# Fitting a minibinder to a DUF2089 protein

The surface this binder covers is mostly helical. One patch surrounds a proline, with a tyrosine, a leucine and an arginine close by, and another sets a phenylalanine and isoleucines among lysines. It belongs to a DUF2089 domain-containing protein from Bacillota, and the sequence here may be just one domain.

Target: MAIEIVPEWMLNLDDEDVAFMKRFLLASGSLKEIAKQYGVTYPTVRLRLDKLIQKIMLSEGAEKDPYIALIKRLAINERLDFDTAKILINEYKKMHREEL

Starting binder, 83 residues: SEEKRRKLRAYAEEAREALLSGDSKRAKKAIFAIANLFDEEGFDEYLEKALRGYYYLKYNFDDEKTDEFKEELMELLEEIISQ

Folding the sequences together gives this model.
């Protein structure tokens, strides 16, 4: 059995993220083509791409604390409001400052 | 078109007021409407500025970049309003 190495950034992508990546490649990077094909505006497609990029950057960021990483992922997936996520991260850091 | 210019001005005034009052949800909504109007008109440079502003309001955890994009976004909004 071969050992499969999946990059960490792929582990945090859902099925919709993967489907969008495929559409992006098949359109040769043309967000306007994607927008045309799916009947949506270019800003809508661009923000979908930006969201995907942010998810990848969060997975590859320097954030080593798994709790903070989880809060950020919940926020980018819209399970948690961003202002609330910032409050939670700040309070968590205060509570664990002596352990750092 | 003149109708789109009036809509742009109205959304820009809404976005400016929302940003000054700290209402990021209202600001994002207005800025996204501006982006769609710029896309319809083909104003690509302005479109990119509006979308970058939306991105930082919605996804940004970096406080230093928040100040930078706010200045850029306010300049864009003032330019629209002054037309």
């Amino acid at each position: 059995m071969a050992i499969e190495i999946v990059p960490e950034w792929m582990l945090n992508l859902d099925d919709e993220d993967v489907a969008f990546m495929k559409r992006f490649l098949l359109a040769s990077g043309s967000l306007k083509e994607i927008a045309k094909q799916y009947g949506v505006t270019y800003p809508t497609v661009r923000l979908r791409l930006d969201k995907l990029i942010q998810k990848i950057m969060l997975s590859e960021g320097a954030e080593k604390d798994p709790y903070i990483a989880l809060i950020k992922r919940l926020a980018i997936n819209e399970r948690l409001d961003f202002d609330t996520a910032k409050i939670l991260i700040n309070e968590y850091k205060k509570m664990h400052r002596e352990e750092l | 078109s003149e109708e789109k210019r009036r809509k742009l001005r109205a959304y820009a005034e809404e976005a400016r007021e929302a940003l000054l009052s700290g209402d990021s949800k209202r600001a994002k909504k207005a800025i996204f409407a501006i982006a769609n109007l710029f896309d319809e008109e083909g104003f690509d440079e302005y479109l990119e500025k509006a979308l970058r502003g939306y991105y930082y309001l919605k996804y940004n955890f970096d406080d230093e970049k928040t100040d930078e994009f706010k200045e850029e976004l306010m300049e864009l909004l003032e330019e629209i309003i002054s037309q």

All the structures and binding outcomes here are computed, and none is measured. Each round mutates the running best, initially the starting binder, and is compared with it. Target residues are always marked as such.

## Round 1: Asn36Tyr and Tyr54Phe

Problem: Asn36 hydrogen-bonds to target Thr41, and Tyr54 rests on target Leu47. What happens when one gains a ring and the other loses a hydroxyl?

Solution: Predicted affinity falls sharply, and no reliable pose emerges. Tyrosine may be too bulky beside the threonine, though either mutation could be responsible.

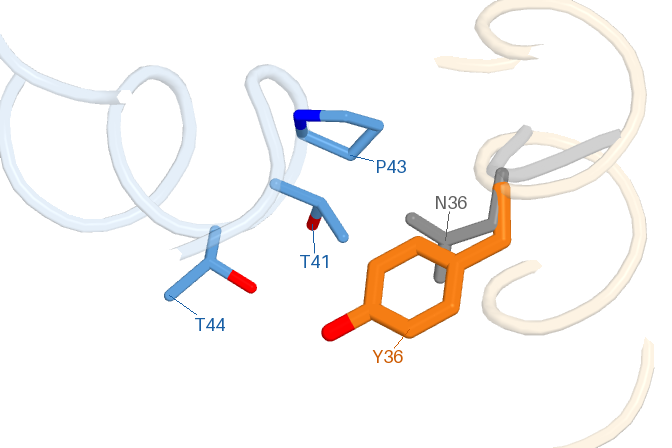
Asn36Tyr overlaid on the starting pose near target Thr41 and Pro43, with the old side chain gray, the new one orange and target residues blue. Throughout, dashed lines are the polar contacts of just the one model drawn; a bond that most other predictions lack is treated as absent in the text.

## Round 2: Tyr54Gly

Problem: Tyr54, in the binder's third helix, covers target Leu47. How does glycine fare there?

Solution: There is a large fall in predicted affinity, with no dependable pose. Glycine probably both uncovers the leucine and loosens the helix.

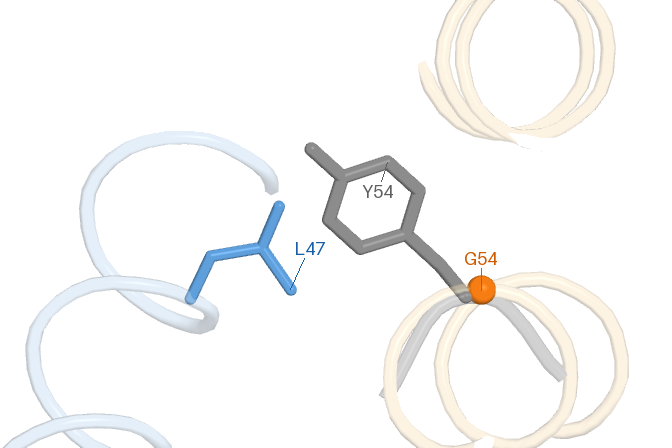
Tyr54Gly overlaid on the starting pose beside target Leu47.

## Round 3: Leu47Glu and Glu48Gly

Problem: Binder Leu47 leans on target Tyr42, while Glu48 hydrogen-bonds to that tyrosine and forms a salt bridge with target Arg46. What if the acid shifts back one position?

Solution: Predicted affinity falls steeply, leaving the placement uncertain. The pair plausibly sacrifices both nonpolar packing and a well-aimed charge.

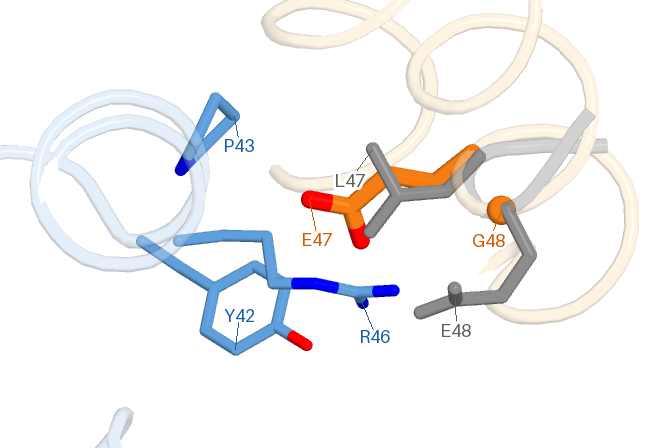
Leu47Glu and Glu48Gly overlaid on the starting pose near target Tyr42 and Arg46.

## Round 4: Asp39Glu, Tyr59Phe and Phe61Tyr

Problem: Asp39 pairs with target Lys32 and touches target Pro43. Tyr59 meets target Lys51, Gln54, Ile76 and Phe82, and Phe61 meets target Lys72, Phe82 and Lys86. What do three conservative swaps do?

Solution: Together they bring a large fall in predicted affinity. Without a trustworthy pose, contacts cannot say which matters.

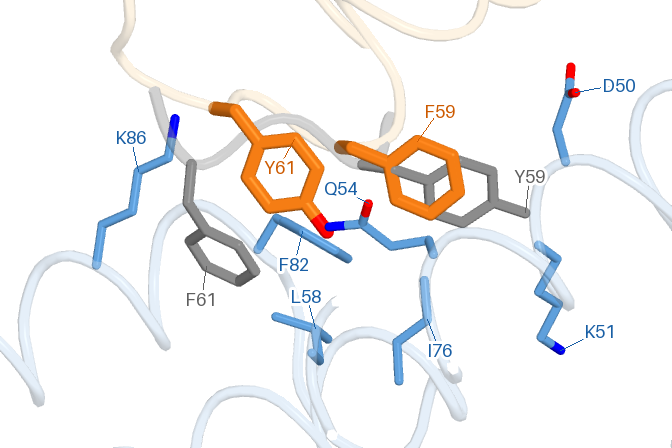
Tyr59Phe and Phe61Tyr overlaid on the starting pose near target Gln54, Ile76, Phe82 and Lys86.

## Round 5: Asp39Arg and Leu47Phe

Problem: Asp39 bridges to target Lys32, and binder Leu47 touches target Tyr42. How do a reversed charge and a larger side chain fare?

Solution: Predicted affinity falls a long way, and no clear pose forms. Arginine may repel the lysine, or phenylalanine may crowd the tyrosine.

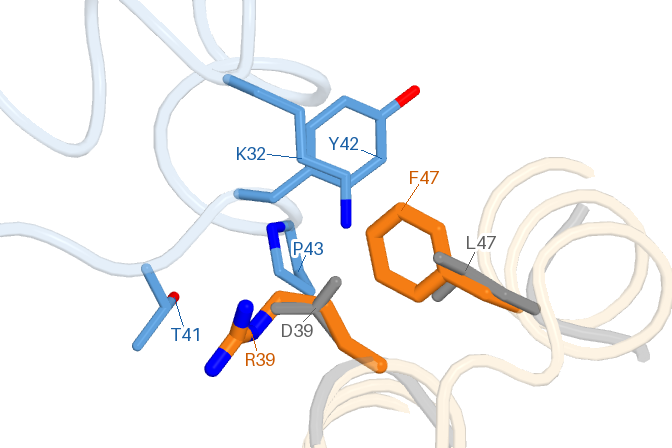
Asp39Arg and Leu47Phe overlaid on the starting pose near target Lys32 and Tyr42.

## Round 6: Phe32Ser, Asn36Val and Tyr55Ile

Problem: Phe32 covers target Pro43 and Leu47, Asn36 bonds to target Thr41, and Tyr55 lies against target Asp50 while hydrogen-bonding to target Gln54. What follows from replacing all three?

Solution: The fall in predicted affinity is large and the pose unresolved. Losing two rings and two hydrogen-bonding groups is a likely cause.

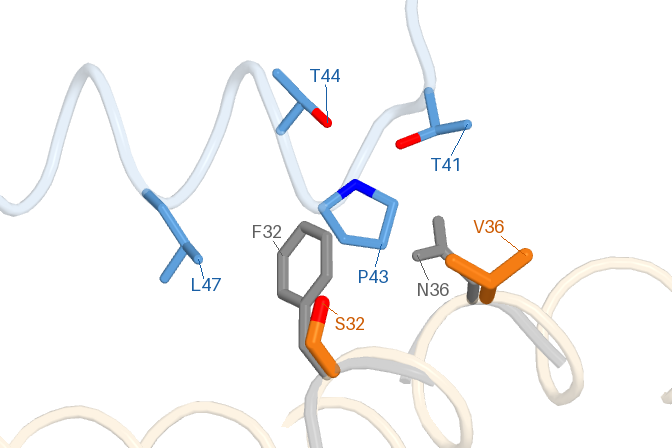
Phe32Ser and Asn36Val overlaid on the starting pose near target Thr41, Pro43 and Leu47.

## Round 7: Phe32Ile

Problem: Phe32, in the second helix, sits against target Pro43 and Leu47. How does another hydrophobic residue compare?

Solution: Predicted affinity falls, with no convincing pose. This lone mutation suggests that shape matters, since branched isoleucine cannot offer proline a flat ring face.

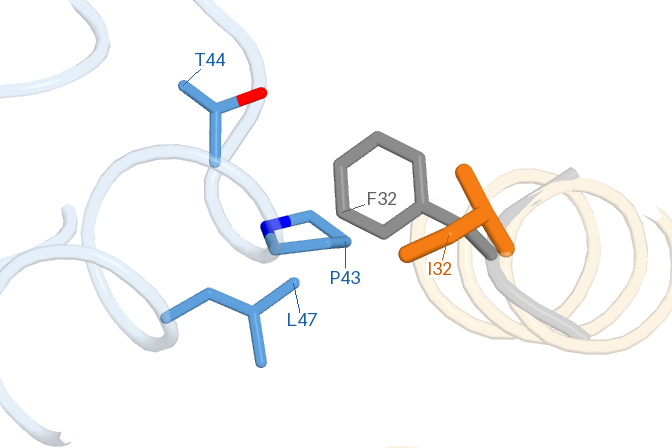
Phe32Ile near target Pro43, Thr44 and Leu47.

## Round 8: Leu47Met, Leu51Phe and Lys58Leu

Problem: Binder Leu47 touches target Tyr42, Leu51 nestles against target Pro43, Arg46 and Leu47, and Lys58 pairs with target Glu78. What do these nonpolar replacements do?

Solution: They make predicted affinity fall, and the placement is unsure. Crowding at position 51 is one possibility, but nothing isolates it.

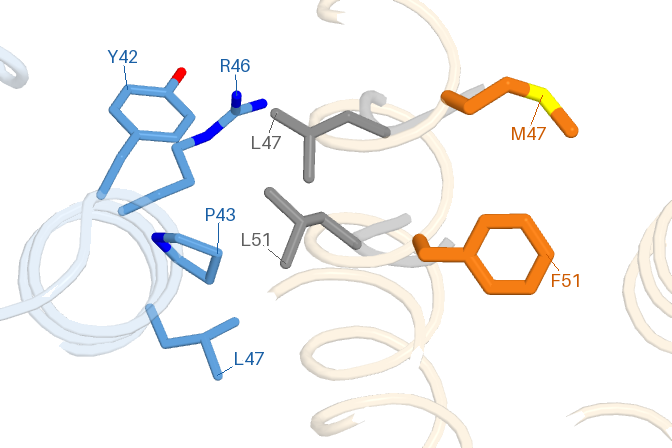
Leu51Phe and Leu47Met overlaid on the starting pose near target Tyr42, Pro43 and Arg46.

## Round 9: Tyr55Phe and Tyr59Gln

Problem: Tyr55 hydrogen-bonds to target Gln54, and Tyr59 reaches target Ile76 and Phe82. What if one loses its hydroxyl and the other its ring?

Solution: Predicted affinity falls heavily, without a credible pose. The missing hydrogen bond, the reduced packing or both could explain it.

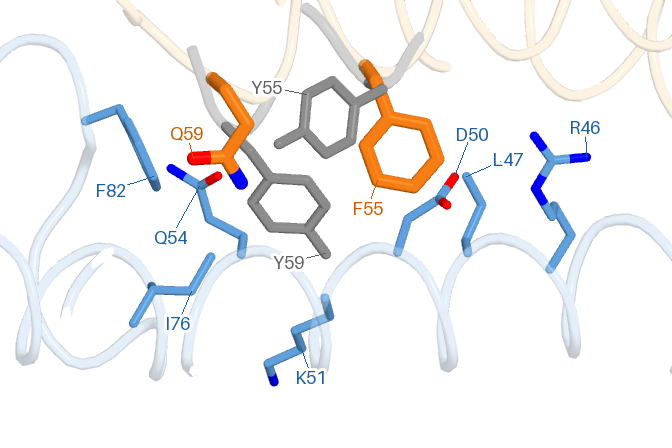
Tyr59Gln and Tyr55Phe overlaid on the starting pose near target Asp50, Gln54 and Ile76.

## Round 10: Asn36Ala, Tyr55His and Phe61Leu

Problem: Asn36 bonds to target Thr41, Tyr55 to target Gln54, and the loop residue Phe61 lies among target Lys72, Phe82 and Lys86. How do smaller side chains perform?

Solution: A steep fall in predicted affinity follows, with no settled pose. The replacements may simply not reach their partners.

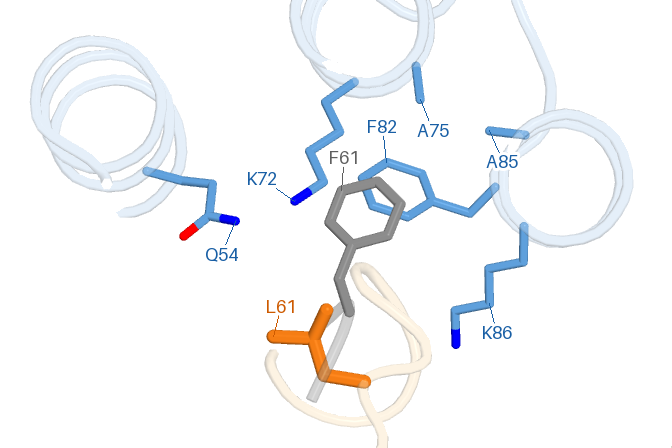
Phe61Leu overlaid on the starting pose near target Lys72, Phe82 and Lys86.

## Round 11: Tyr55Lys and Phe61Ile

Problem: Tyr55 adjoins target Asp50, and Phe61 adjoins target Phe82. What happens with a positive charge and a branched chain?

Solution: Predicted affinity falls sharply, and the binder finds no reliable position. Any attraction to the aspartate apparently fails to repay the loss of two rings.

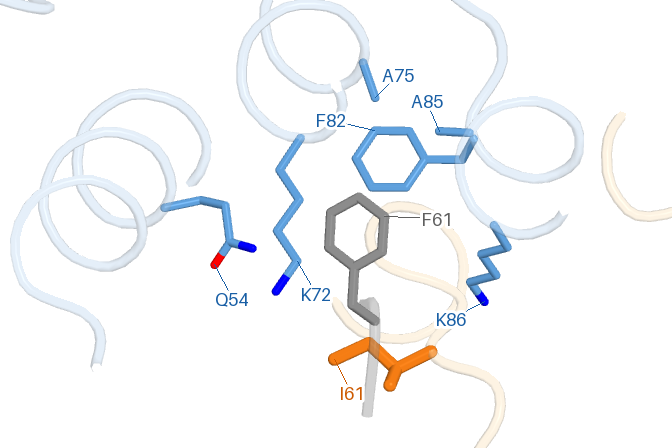
Phe61Ile overlaid on the starting pose near target Lys72, Phe82 and Lys86.

## Round 12: Phe32Ala, Asn60Met and Asp63Ile

Problem: Phe32 covers target Pro43 and Leu47, Asn60 has a backbone hydrogen bond with target Lys86, and Asp63 has no lasting partner. How does this trio fare?

Solution: The result is a large fall in predicted affinity and a doubtful pose. Given round 7, losing Phe32 is a reasonable suspect.

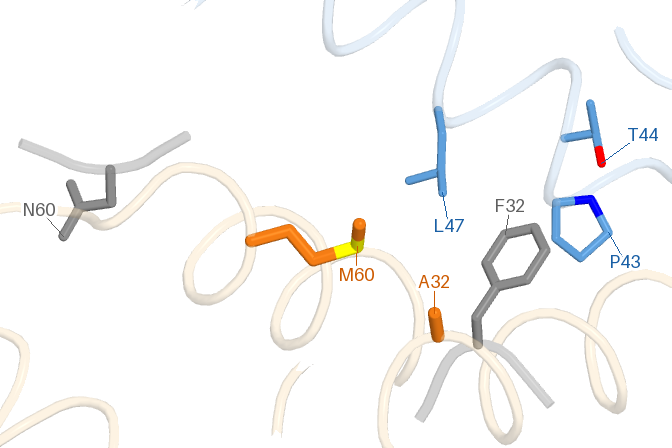
Phe32Ala and Asn60Met overlaid on the starting pose, with target Pro43, Thr44 and Leu47.

## Round 13: Asp39Phe and Lys58Met

Problem: Asp39 and Lys58 form salt bridges with target Lys32 and Glu78, respectively. What if both become nonpolar?

Solution: Predicted affinity falls far, with no firm pose. Neither bridge can form, although a ring near target Pro43 might also clash.

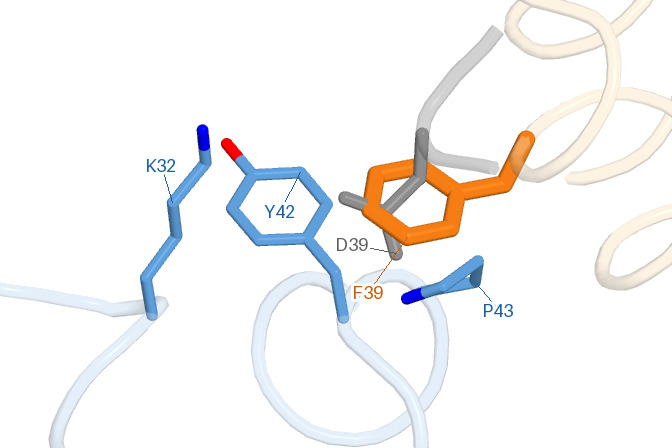
Asp39Phe near target Lys32, Tyr42 and Pro43.

## Round 14: Phe32Trp, Tyr54Ile and Tyr55Glu

Problem: Phe32 and Tyr54 share target Leu47, and Tyr55 touches target Asp50. What comes of reworking this aromatic group?

Solution: Predicted affinity falls steeply and the pose is unclear. Glutamate may repel the aspartate, and the other two may fit poorly. The starting binder remains the running best.

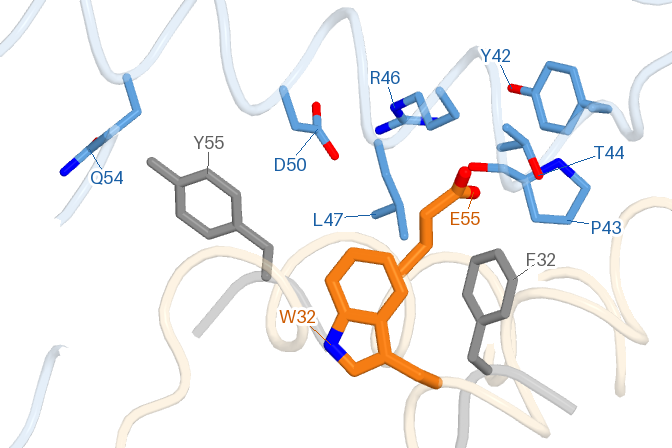
Tyr55Glu and Phe32Trp overlaid on the starting pose near target Pro43, Leu47 and Asp50.

## Round 15: Phe61Tyr

Problem: Phe61 lies against target Lys72, Phe82 and Lys86. What does adding a hydroxyl do by itself?

Solution: Predicted affinity rises sharply, making this the running best. Tyr61 keeps those partners and adds target Ile89. Elsewhere, Lys58 settles against target Phe82, while Tyr59 leaves target Lys51.

The longer ring side chain probably fills this site better, and its polar tip may suit the lysine-rich surroundings, though no new hydrogen bond appears. Round 4 included this same mutation, so its loss seems to stem from Asp39Glu, Tyr59Phe or the combination.

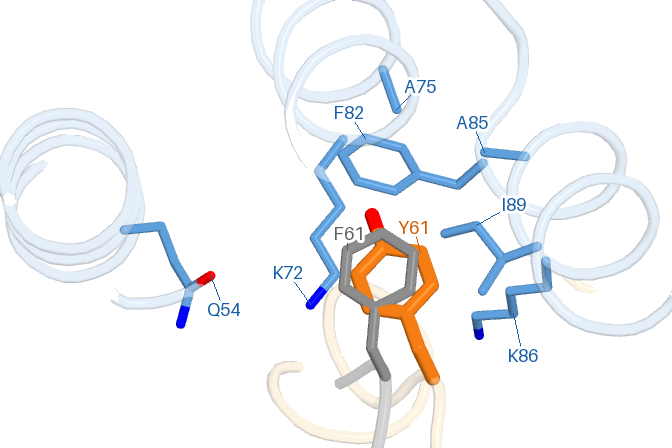
Phe61Tyr among target Lys72, Phe82, Ala85, Lys86 and Ile89.

## Round 16: Asn36Glu and Arg52Asp

Problem: In the running best, Asn36 bonds to target Thr41 and touches both it and target Pro43. Arg52 has no persistent partner. What do two acids do?

Solution: Predicted affinity rises, and both carry forward. Glu36 keeps the hydrogen bond but loses the packing, Asp52 forms a salt bridge with target Arg46, and Glu48 gains packing against target Tyr42. Turning a like charge near the arginine into an opposite one plausibly helps, but neither mutation is tested alone.

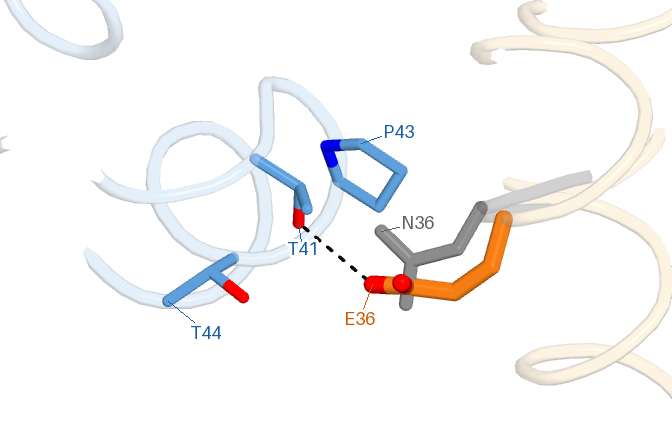
Asn36Glu near target Thr41, Pro43 and Thr44.

## Round 17: Lys4Leu, Lys58Gln and Asn60Gln

Problem: Lys4, in the first helix, makes no regular target contact. Lys58 now rests on target Phe82, and Asn60 grazes target Lys86. What happens when all three change?

Solution: Predicted affinity rises, and the trio joins the running best. Leu4 still has no partner, both glutamines brush target Phe82, and Gln60 also skims target Lys86. Leu57 loses a backbone hydrogen bond with that lysine, Tyr59 leaves target Phe82, and Asp23 approaches the like-charged target Asp83. These contacts do not explain the gain.

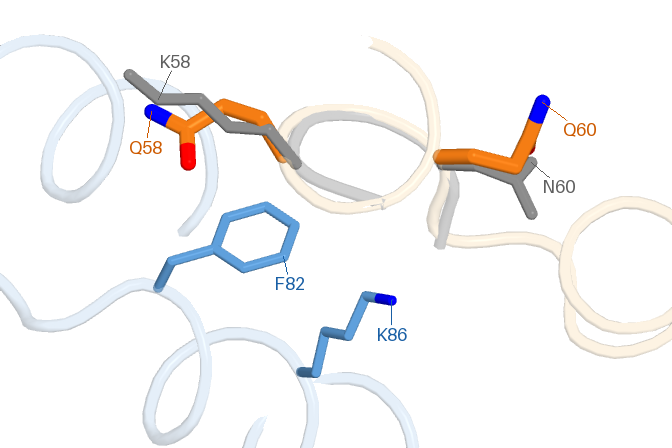
Lys58Gln and Asn60Gln near target Phe82 and Lys86.

## Round 18: Ser24Gln and Ala35Val

Problem: Ser24 lightly touches target Phe82 and Asp83, and Ala35 sits against target Pro43. How do larger side chains fare?

Solution: Predicted affinity falls, so neither is kept. Val35 still meets the proline, and Gln24 grazes target Asp83 and Lys86. Among other shifts, Lys28 gains a salt bridge with target Asp83 and Leu57 regains its backbone bond, but Glu36 loses its hold on target Thr41. Valine may be nudging the second helix away, though the glutamine could contribute.

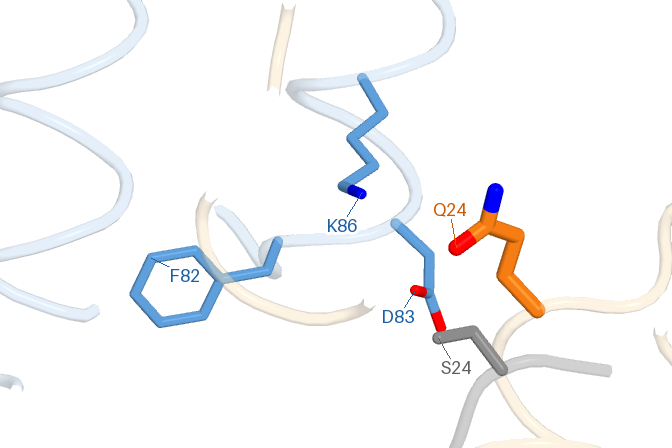
Ser24Gln near target Phe82, Asp83 and Lys86.

## What this target wants

The overall best comes from round 17 and carries Lys4Leu, Asn36Glu, Arg52Asp, Lys58Gln, Asn60Gln and Phe61Tyr. Its predicted affinity is far above the start's, and its interface is modelled with confidence.

Final binder: SEELRRKLRAYAEEAREALLSGDSKRAKKAIFAIAELFDEEGFDEYLEKALDGYYYLQYQYDDEKTDEFKEELMELLEEIISQ

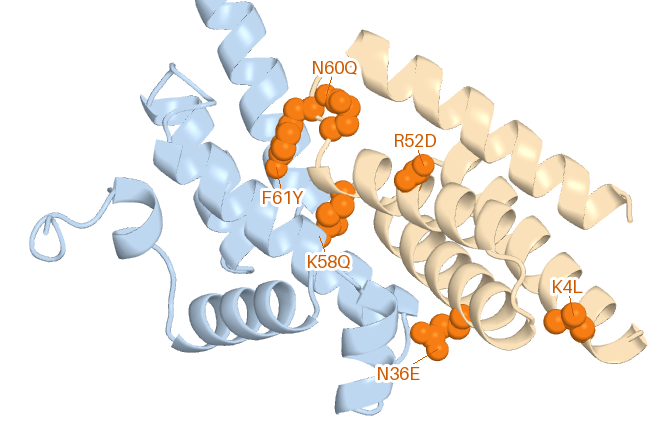
The final complex, with the target pale blue, the binder pale orange and side chains that differ from the start as orange spheres.

Around target Tyr42, Pro43 and Leu47, the predictions favor a close nonpolar fit: rings at binder positions 32 and 54, leucines at 47 and 51, and a small alanine at 35. Acids border this patch. Glu36 bonds to target Thr41, Asp39 to the backbone of target Tyr42, and Asp44 pairs with target Lys32, while Glu48 and Asp52 share target Arg46.

Further along, they favor Tyr55 and Tyr59 against target Asp50 and Gln54, with Tyr59 reaching target Ile76. Tyrosine at 61, against target Phe82, Ile89 and the neighboring lysines, is the only gain traced to a single mutation.

The predictions disfavor isoleucine at 32 and glycine at 54, each tested alone. With less certainty, because the evidence comes from combined mutations, they also argue against removing the rings at 55, 59 and 61, giving up the acids at 39 and 48, or adding bulk at 35 and 51.